# Shaping a minibinder against a Legionella oxidoreductase

A glutamine stands out amid the isoleucines of one target strand, offering hydrogen bonds on a largely hydrophobic surface. The target is an SDR family NAD(P)-dependent oxidoreductase from Legionella, and the binder has 63 residues.

Target sequence: MKTLVITGISRGIGLEIARIFLDKDWTVIGTSTSGYSPIKHKNLRTYKLDLAISEHIDAFAKNLPKIDVLINNAAVLLEEWNEEKINMSLLKKTFAINLFGTVELTEKCIPKFNDGAQIINISSGWGAFSSNNSPFQPHYKMSNYLGPVVWNKNQEK

Starting binder: MLMAEIIIIVQGKDGKEREISRTEMSLEKFREYIEKTGLPVYELPVDDPDIVMINIIITVYRN

Here is the predicted structure of the unmutated complex.
């Protein structure tokens, strides 16, 4: 039985991915900032994880079994930006924290990878930079860690 | 009209990247696609031992 770790399963893309893997008889270890998931399944474990808090990342990664796939999907950063105006200071701070948090989580999960384990990153190519910046660079450095910014905003409509 | 573009890029053990898919659809069709497939992550090349990372880049824009 293969094991998936996926961040951000309370709603949206992460929720649907978790359902699909559970339907394929995977063990799923999912996270959300609140620890909530609407899914009830015997093979699902849901954990509270705030990627801005290194201690949360440490505790989560230490207790992981061996895993076959890591999906970096958490997009909590942009729920606070559903206001009328974009706060650029908050935007910059939020992206910096969560980009570093995603990298930290990924690095701390590596010792738990089975042979052939894979990382799947879900990100926005044009997210918060499209209104003020050039198109993202090849190799997706910044865009790979911006998450599904635009997706979350459109889901709320 | 709002559109969604999905780009799938894989990275091998040698660190080299290649685009393996580029799909564009209306945002309404994209919502249905997610509900039915979960971005077909279960159909990605997760069994390919040379692929270590898969990047799924989703861009929503106005057409």
């Amino acid at each position: 039985m293969k094991t998936l770790v996926i961040t951000g399963i309370s709603r949206g893309i992460g929720l649907e991915i978790a359902r699909i893997f559970l339907d394929k008889d995977w063990t799923v270890i999912g996270t959300s900032t609140s620890g909530y998931s609407p899914i009830k399944h015997k093979n699902l474990r849901t954990y509270k994880l705030d990627l801005a808090i290194s201690e949360h990342i440490d505790a989560f990664a230490k207790n992981l079994p061996k895993i076959d796939v890591l999906i970096n999907n958490a997009a909590v950063l942009l729920e606070e930006w559903n206001e009328e105006k974009i706060n650029m200071s908050l935007l910059k701070k939020t992206f910096a924290i969560n980009l570093f948090g995603t990298v930290e989580l990924t690095e701390k999960c590596i010792p738990k990878f089975n042979d052939g384990a894979q990382i799947i990153n879900i990100s926005s190519g044009w997210g918060a930079f499209s209104s003020n910046n050039s198109p993202f660079q090849p190799h997706y450095k910044m865009s790979n860690y911006l998450g599904p910014v635009v997706w979350n905003k459109n889901q709320e409509k | 009209m709002l559109m969604a573009e999905i780009i799938i890029i894989v990275q091998g053990k040698d660190g080299k990247e290649r685009e393996i898919s580029r799909t564009e659809m209306s945002l309404e069709k994209f919502r249905e696609y997610i509900e039915k497939t979960g971005l077909p992550v279960y159909e990605l090349p997760v069994d390919d031992p040379d692929i270590v990372m898969i990047n799924i880049i989703i861009t929503v824009y106005r057409n």

Every structure and binding effect described here is predicted by computer, not measured.

The binder's third strand pairs with target residues I119 to S123, while its first helix and a loop cover the target helix spanning I13 to K24. Each step is compared with the reference, the best design so far.

## Step 1: Y42H

What happens when histidine replaces tyrosine in the binder's loop?

Prediction: The modelled interface deteriorates. Y42 rests against target I20 and K24, whereas the variant cannot be placed reliably. A smaller, more polar ring may suit that patch poorly.

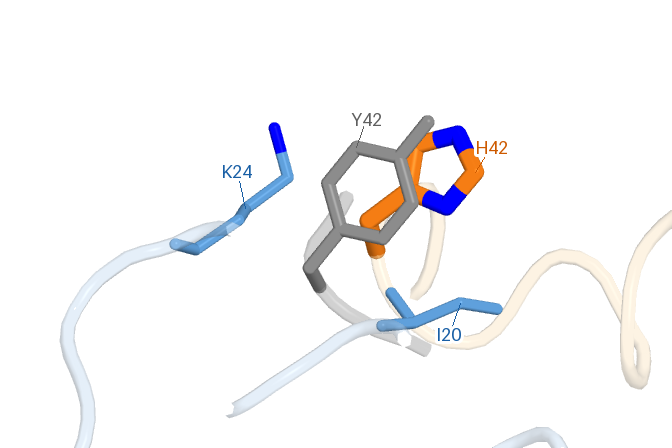
Y42H beside target I20 and K24, with the old side chain gray, the new one orange and target residues blue. Throughout, dashed lines are the polar contacts of just the one model drawn; the text counts only contacts that most of the models share.

## Step 2: F30M

How does methionine compare with phenylalanine in the binder's first helix?

Prediction: Predicted affinity falls. F30 has no lasting target contact, yet replacing it leaves the binding arrangement uncertain. Perhaps the ring supports the binder's own fold.

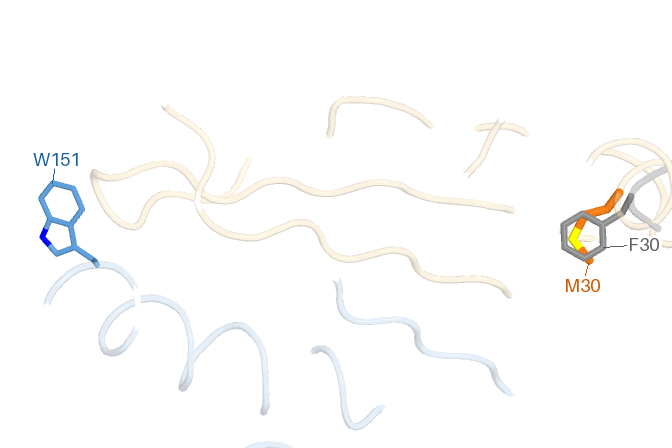
F30M with target W151.

## Step 3: T59V

What if threonine on the binder's third strand trades its hydroxyl for a methyl?

Prediction: Predicted affinity holds about level, so T59 stays. The binder shifts, exchanging threonine's packing against target W126 for valine's glancing contact with F136. That packing appears dispensable.

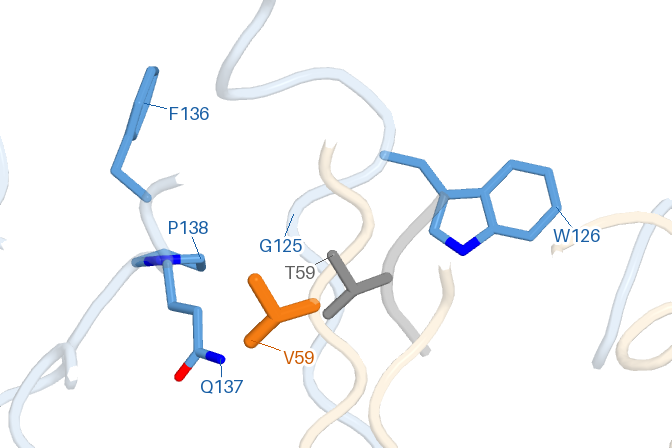
T59V with target G125, W126, F136, Q137 and P138.

## Step 4: R31D

What does reversing a charge on the binder's first helix do?

Prediction: The modelled interface improves greatly, and R31D enters the reference. The binder repositions, but neither arginine nor aspartate steadily touches the target, so direct contacts do not explain the gain.

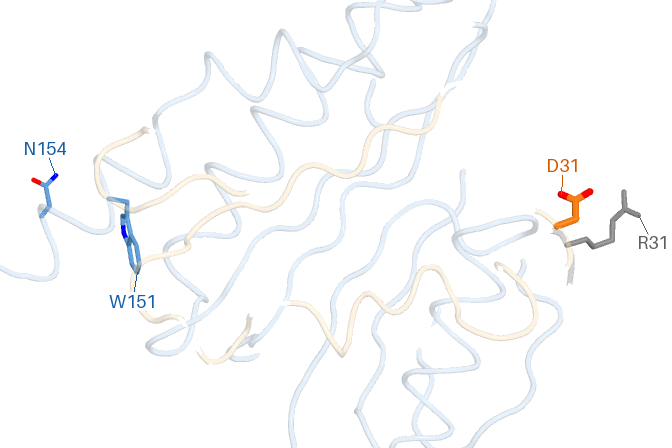
R31D with target W151 and N154.

## Step 5: V46L

What comes of lengthening a binder loop valine to leucine?

Prediction: Predicted affinity rises, and V46L is carried forward. Valine only grazes target Q118; leucine makes a backbone hydrogen bond to it and reaches F21. Binder T59 also settles against target G125. The longer hydrophobic side chain probably fits the aromatic ring of F21 better.

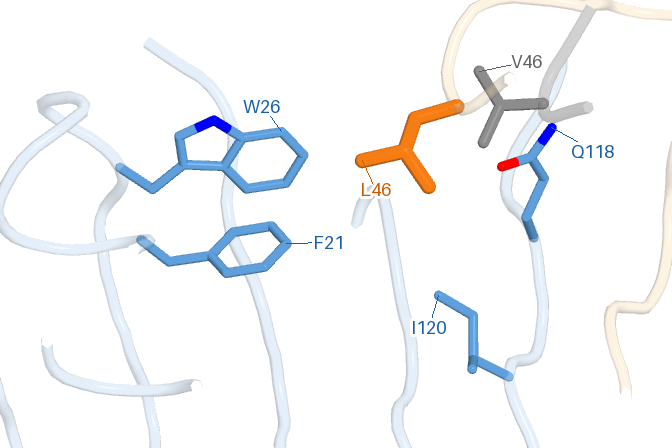
V46L with target F21, W26, Q118 and I120.

## Step 6: T37N+Y42S

How does the binder fare with asparagine in its first helix and serine in its loop?

Prediction: The modelled interface deteriorates. Position 37 skims target I20 either way, but serine gives up tyrosine's packing on I20, F21 and K24. Binder L46 and D48 lose their hydrogen bonds to target Q118. The missing ring is a plausible cause, though the changes are not separated.

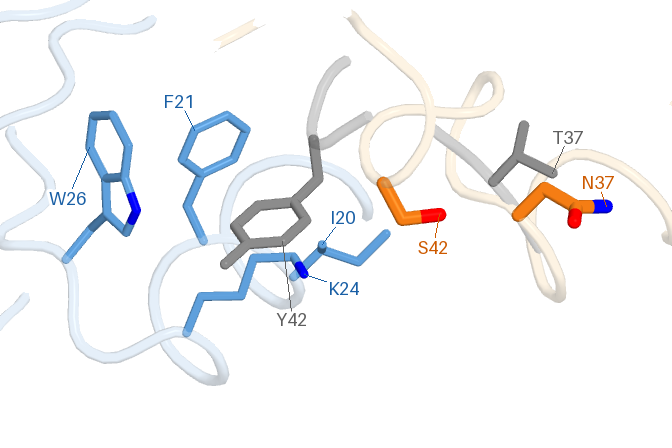
T37N+Y42S with target I20, F21, K24 and W26.

## Step 7: I56K+V60I

What follows when lysine and isoleucine enter the binder's third strand together?

Prediction: Predicted affinity falls sharply. In the reference, I56 lies against target I120 and I122, and V60 against target W126; the variant yields no trustworthy arrangement. A charge among isoleucines is likely costly, although V60I may contribute.

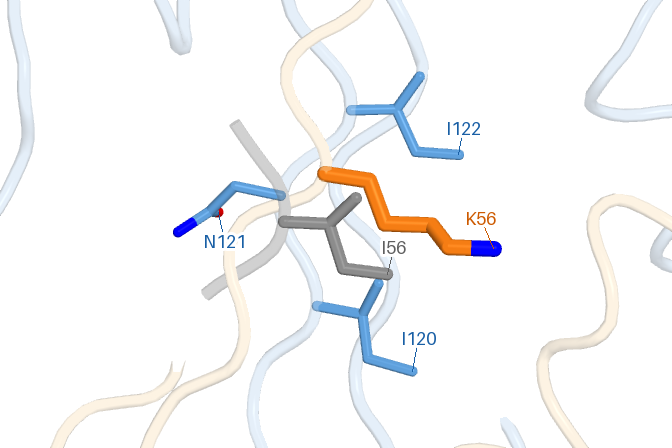
I56K with target I120, N121 and I122.

## Step 8: L39V

What if a binder loop leucine shrinks to valine?

Prediction: The modelled interface is about as good, and the reference stands. Leucine meets target I13 and I122, while valine just brushes I13. The binder shifts and sheds other contacts, but its V41 gains target I20, perhaps compensating.

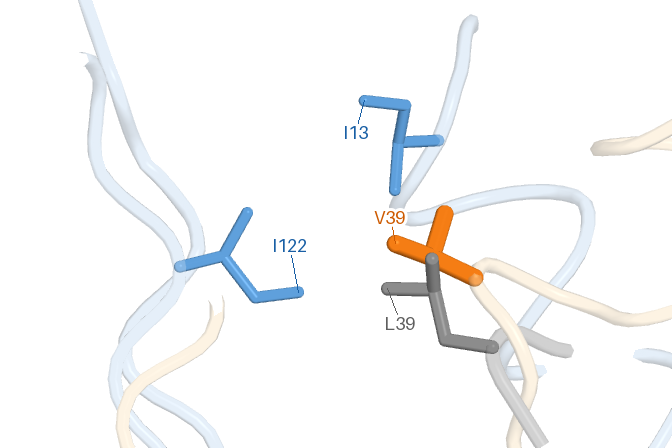
L39V with target I13 and I122.

## Step 9: E35M

How does methionine do in place of glutamate on the binder's first helix?

Prediction: Predicted affinity falls. Methionine packs against target E16, which glutamate hardly reaches, while binder T59 loses target G125. These contacts offer no clear explanation.

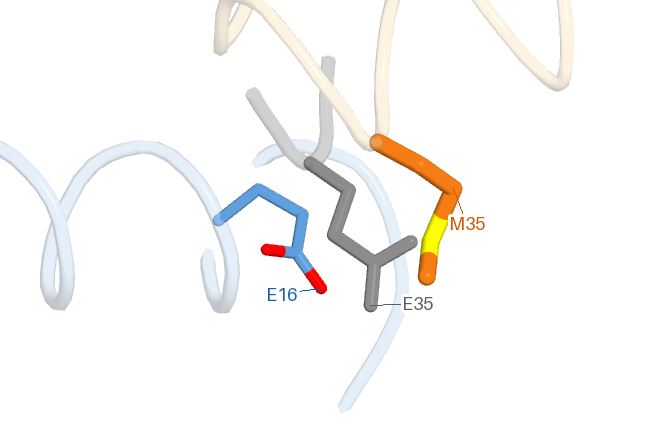
E35M with target E16.

## Step 10: I56V

What does trimming one carbon from this binder strand isoleucine do?

Prediction: The modelled interface deteriorates. Valine keeps the backbone bonds to target N121 and S123 and the contact with I122, but loses I120. Binder Y42 also leaves target F21, and binder L46 loses its bond to target Q118. Isoleucine's hydrophobic reach seems to matter.

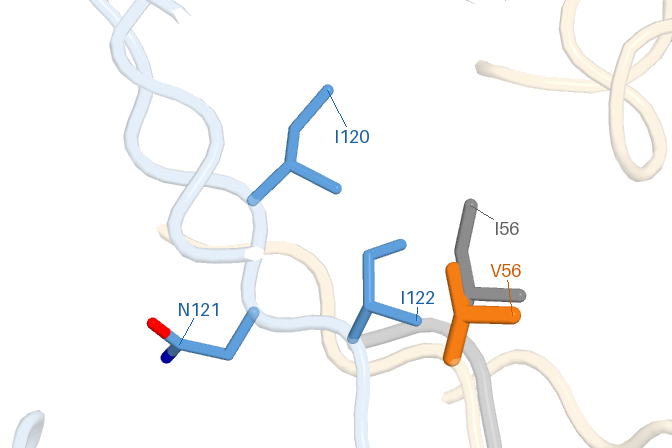
I56V with target I120, N121 and I122.

## Step 11: L39W

What if the binder's loop leucine grows to tryptophan?

Prediction: Predicted affinity falls. Leucine's contacts with target I13 and I122 vanish, and tryptophan finds no steady partner as the binder moves. Since valine is tolerated, excess bulk is a likelier cause than lost packing.

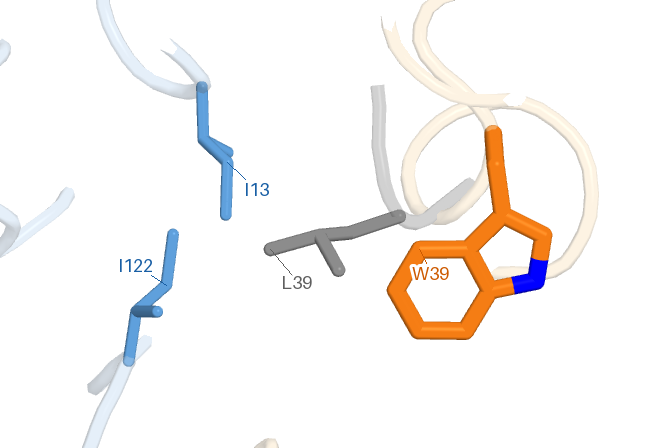
L39W with target I13 and I122.

## Step 12: P40K+R62E

What results from lysine in the binder's loop and glutamate at the end of its third strand?

Prediction: Predicted affinity rises substantially, and both changes join the reference. Position 40 has no steady target contact before or after. E62 grazes target S131 where arginine had no partner, and binder L39 loses target I122. The contacts do not account for the gain, and neither change can be credited alone.

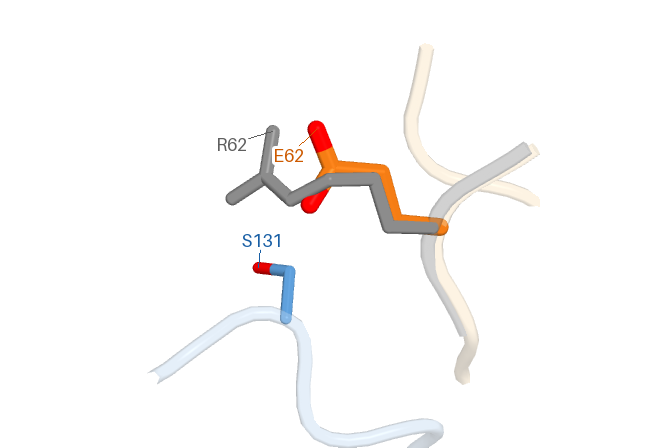
R62E with target S131.

## Step 13: I54K

How does lysine fare at position 54 of the binder's strand?

Prediction: The modelled interface deteriorates. Lysine retains isoleucine's backbone bonds and packing on target I120, and adds a hydrogen bond to Q118. The shifted binder gains contacts elsewhere, but its V41 loses target I17. Placing a charge beside hydrophobic I120 may outweigh the additions.

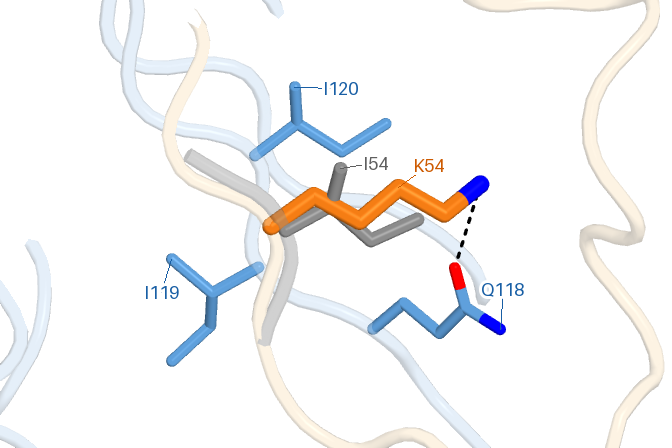
I54K with target Q118, I119 and I120, the old binder overlaid on the new pose.

## Step 14: Y42F+I54T

What if the binder's loop loses a hydroxyl while its strand gains one?

Prediction: Little changes in predicted affinity, and neither change is kept. Phenylalanine covers target I20, F21, K24 and W26 just as tyrosine does, suggesting that the ring matters more than the hydroxyl. Threonine keeps the strand pairing but loses target I120, which binder L44 picks up. The effects could offset each other.

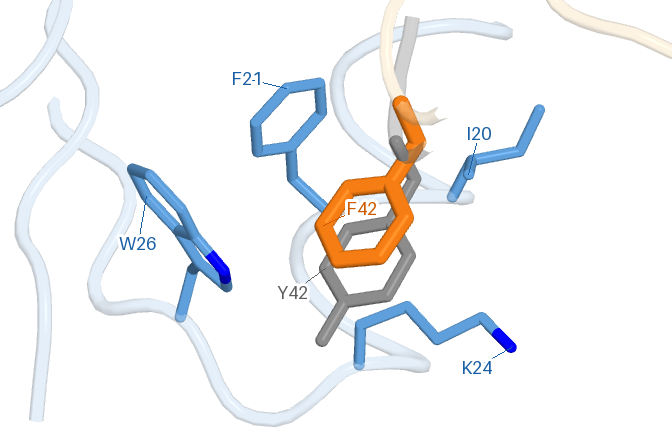
Y42F with target I20, F21, K24 and W26.

## Step 15: I58Y

What does an aromatic ring do farther along the binder's strand?

Prediction: The modelled interface rates about the same, so I58 remains. Both residues form backbone bonds to target S123 and G125, and tyrosine adds packing against I13, I122, S123 and S124. More contact need not mean higher predicted affinity.

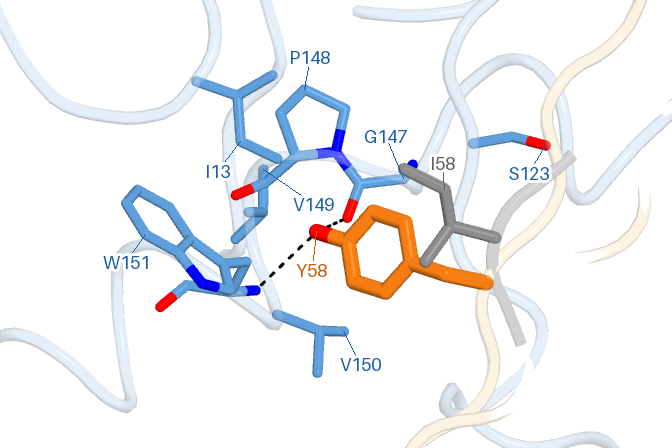
I58Y with target I13, S123 and G147 through W151.

## Step 16: I54Y

And what about tyrosine at position 54 of that strand?

Prediction: Predicted affinity is essentially unchanged, leaving the reference in place. Tyrosine preserves the backbone bonds and the contact with target I120, and also leans on Q118. This position seems to accept bulk more readily than positive charge.

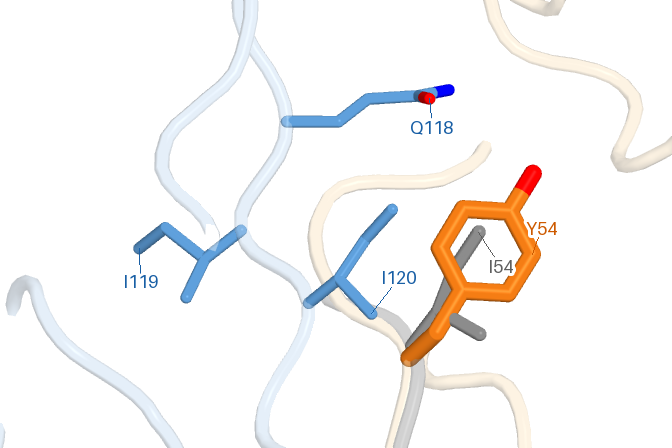
I54Y with target Q118, I119 and I120, the old binder overlaid on the new pose.

## Step 17: Y42D

What happens when the binder's loop tyrosine becomes aspartate?

Prediction: The modelled interface deteriorates. Aspartate forms a salt bridge with target K24 and still meets I20 and F21, but loses W26. The ion pair probably cannot repay the cost of replacing a ring with a charge on this hydrophobic patch.

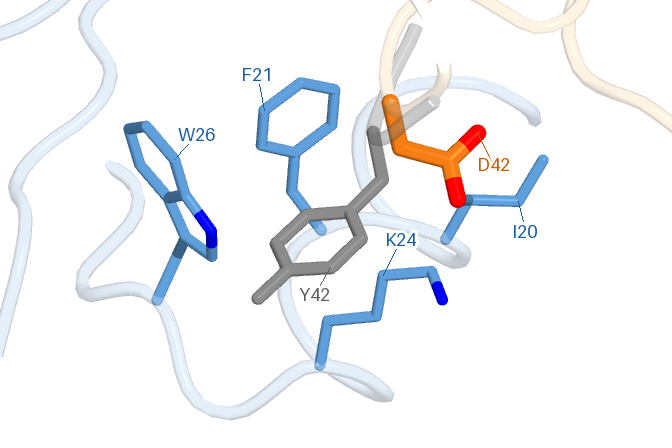
Y42D with target I20, F21, K24 and W26.

## The resulting design

The best design carries R31D+P40K+V46L+R62E. Its interface is modelled with confidence, and its predicted affinity is far above that of the start.

Final binder: MLMAEIIIIVQGKDGKEREISRTEMSLEKFDEYIEKTGLKVYELPLDDPDIVMINIIITVYEN

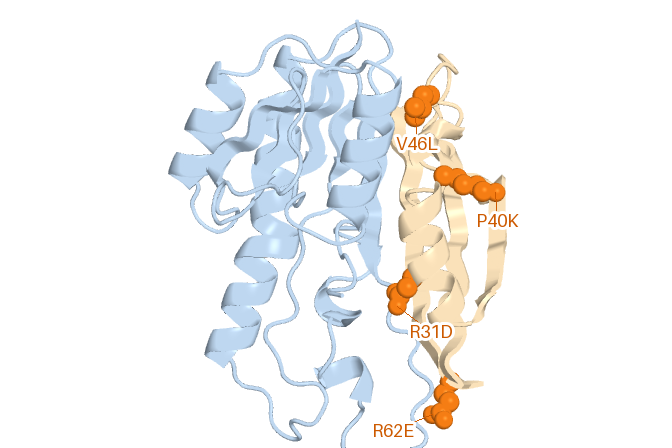
The final complex, with the target pale blue, the binder pale orange and the changed side chains as orange spheres.

## What does this target want?

The predictions favor a binder strand, positions 52 to 58, paired with target I119 to G125, and a loop that hydrogen bonds to target Q118 and forms a salt bridge from binder D47 to target K2.

They favor isoleucine at binder position 56 to span target I120 and I122, leucine at 46 to reach target F21, and tyrosine, or possibly phenylalanine, at 42 to cover the target patch from I20 to W26. Binder positions 54 and 58 accept isoleucine or tyrosine, and 39 accepts leucine or valine. Binder F30, D31 and the K40 and E62 pair are also favored, despite little or no target contact.

The predictions discourage small or more polar replacements at binder position 42, a shorter side chain at 56, lysine at 54 and probably 56, tryptophan at 39 and methionine at 35.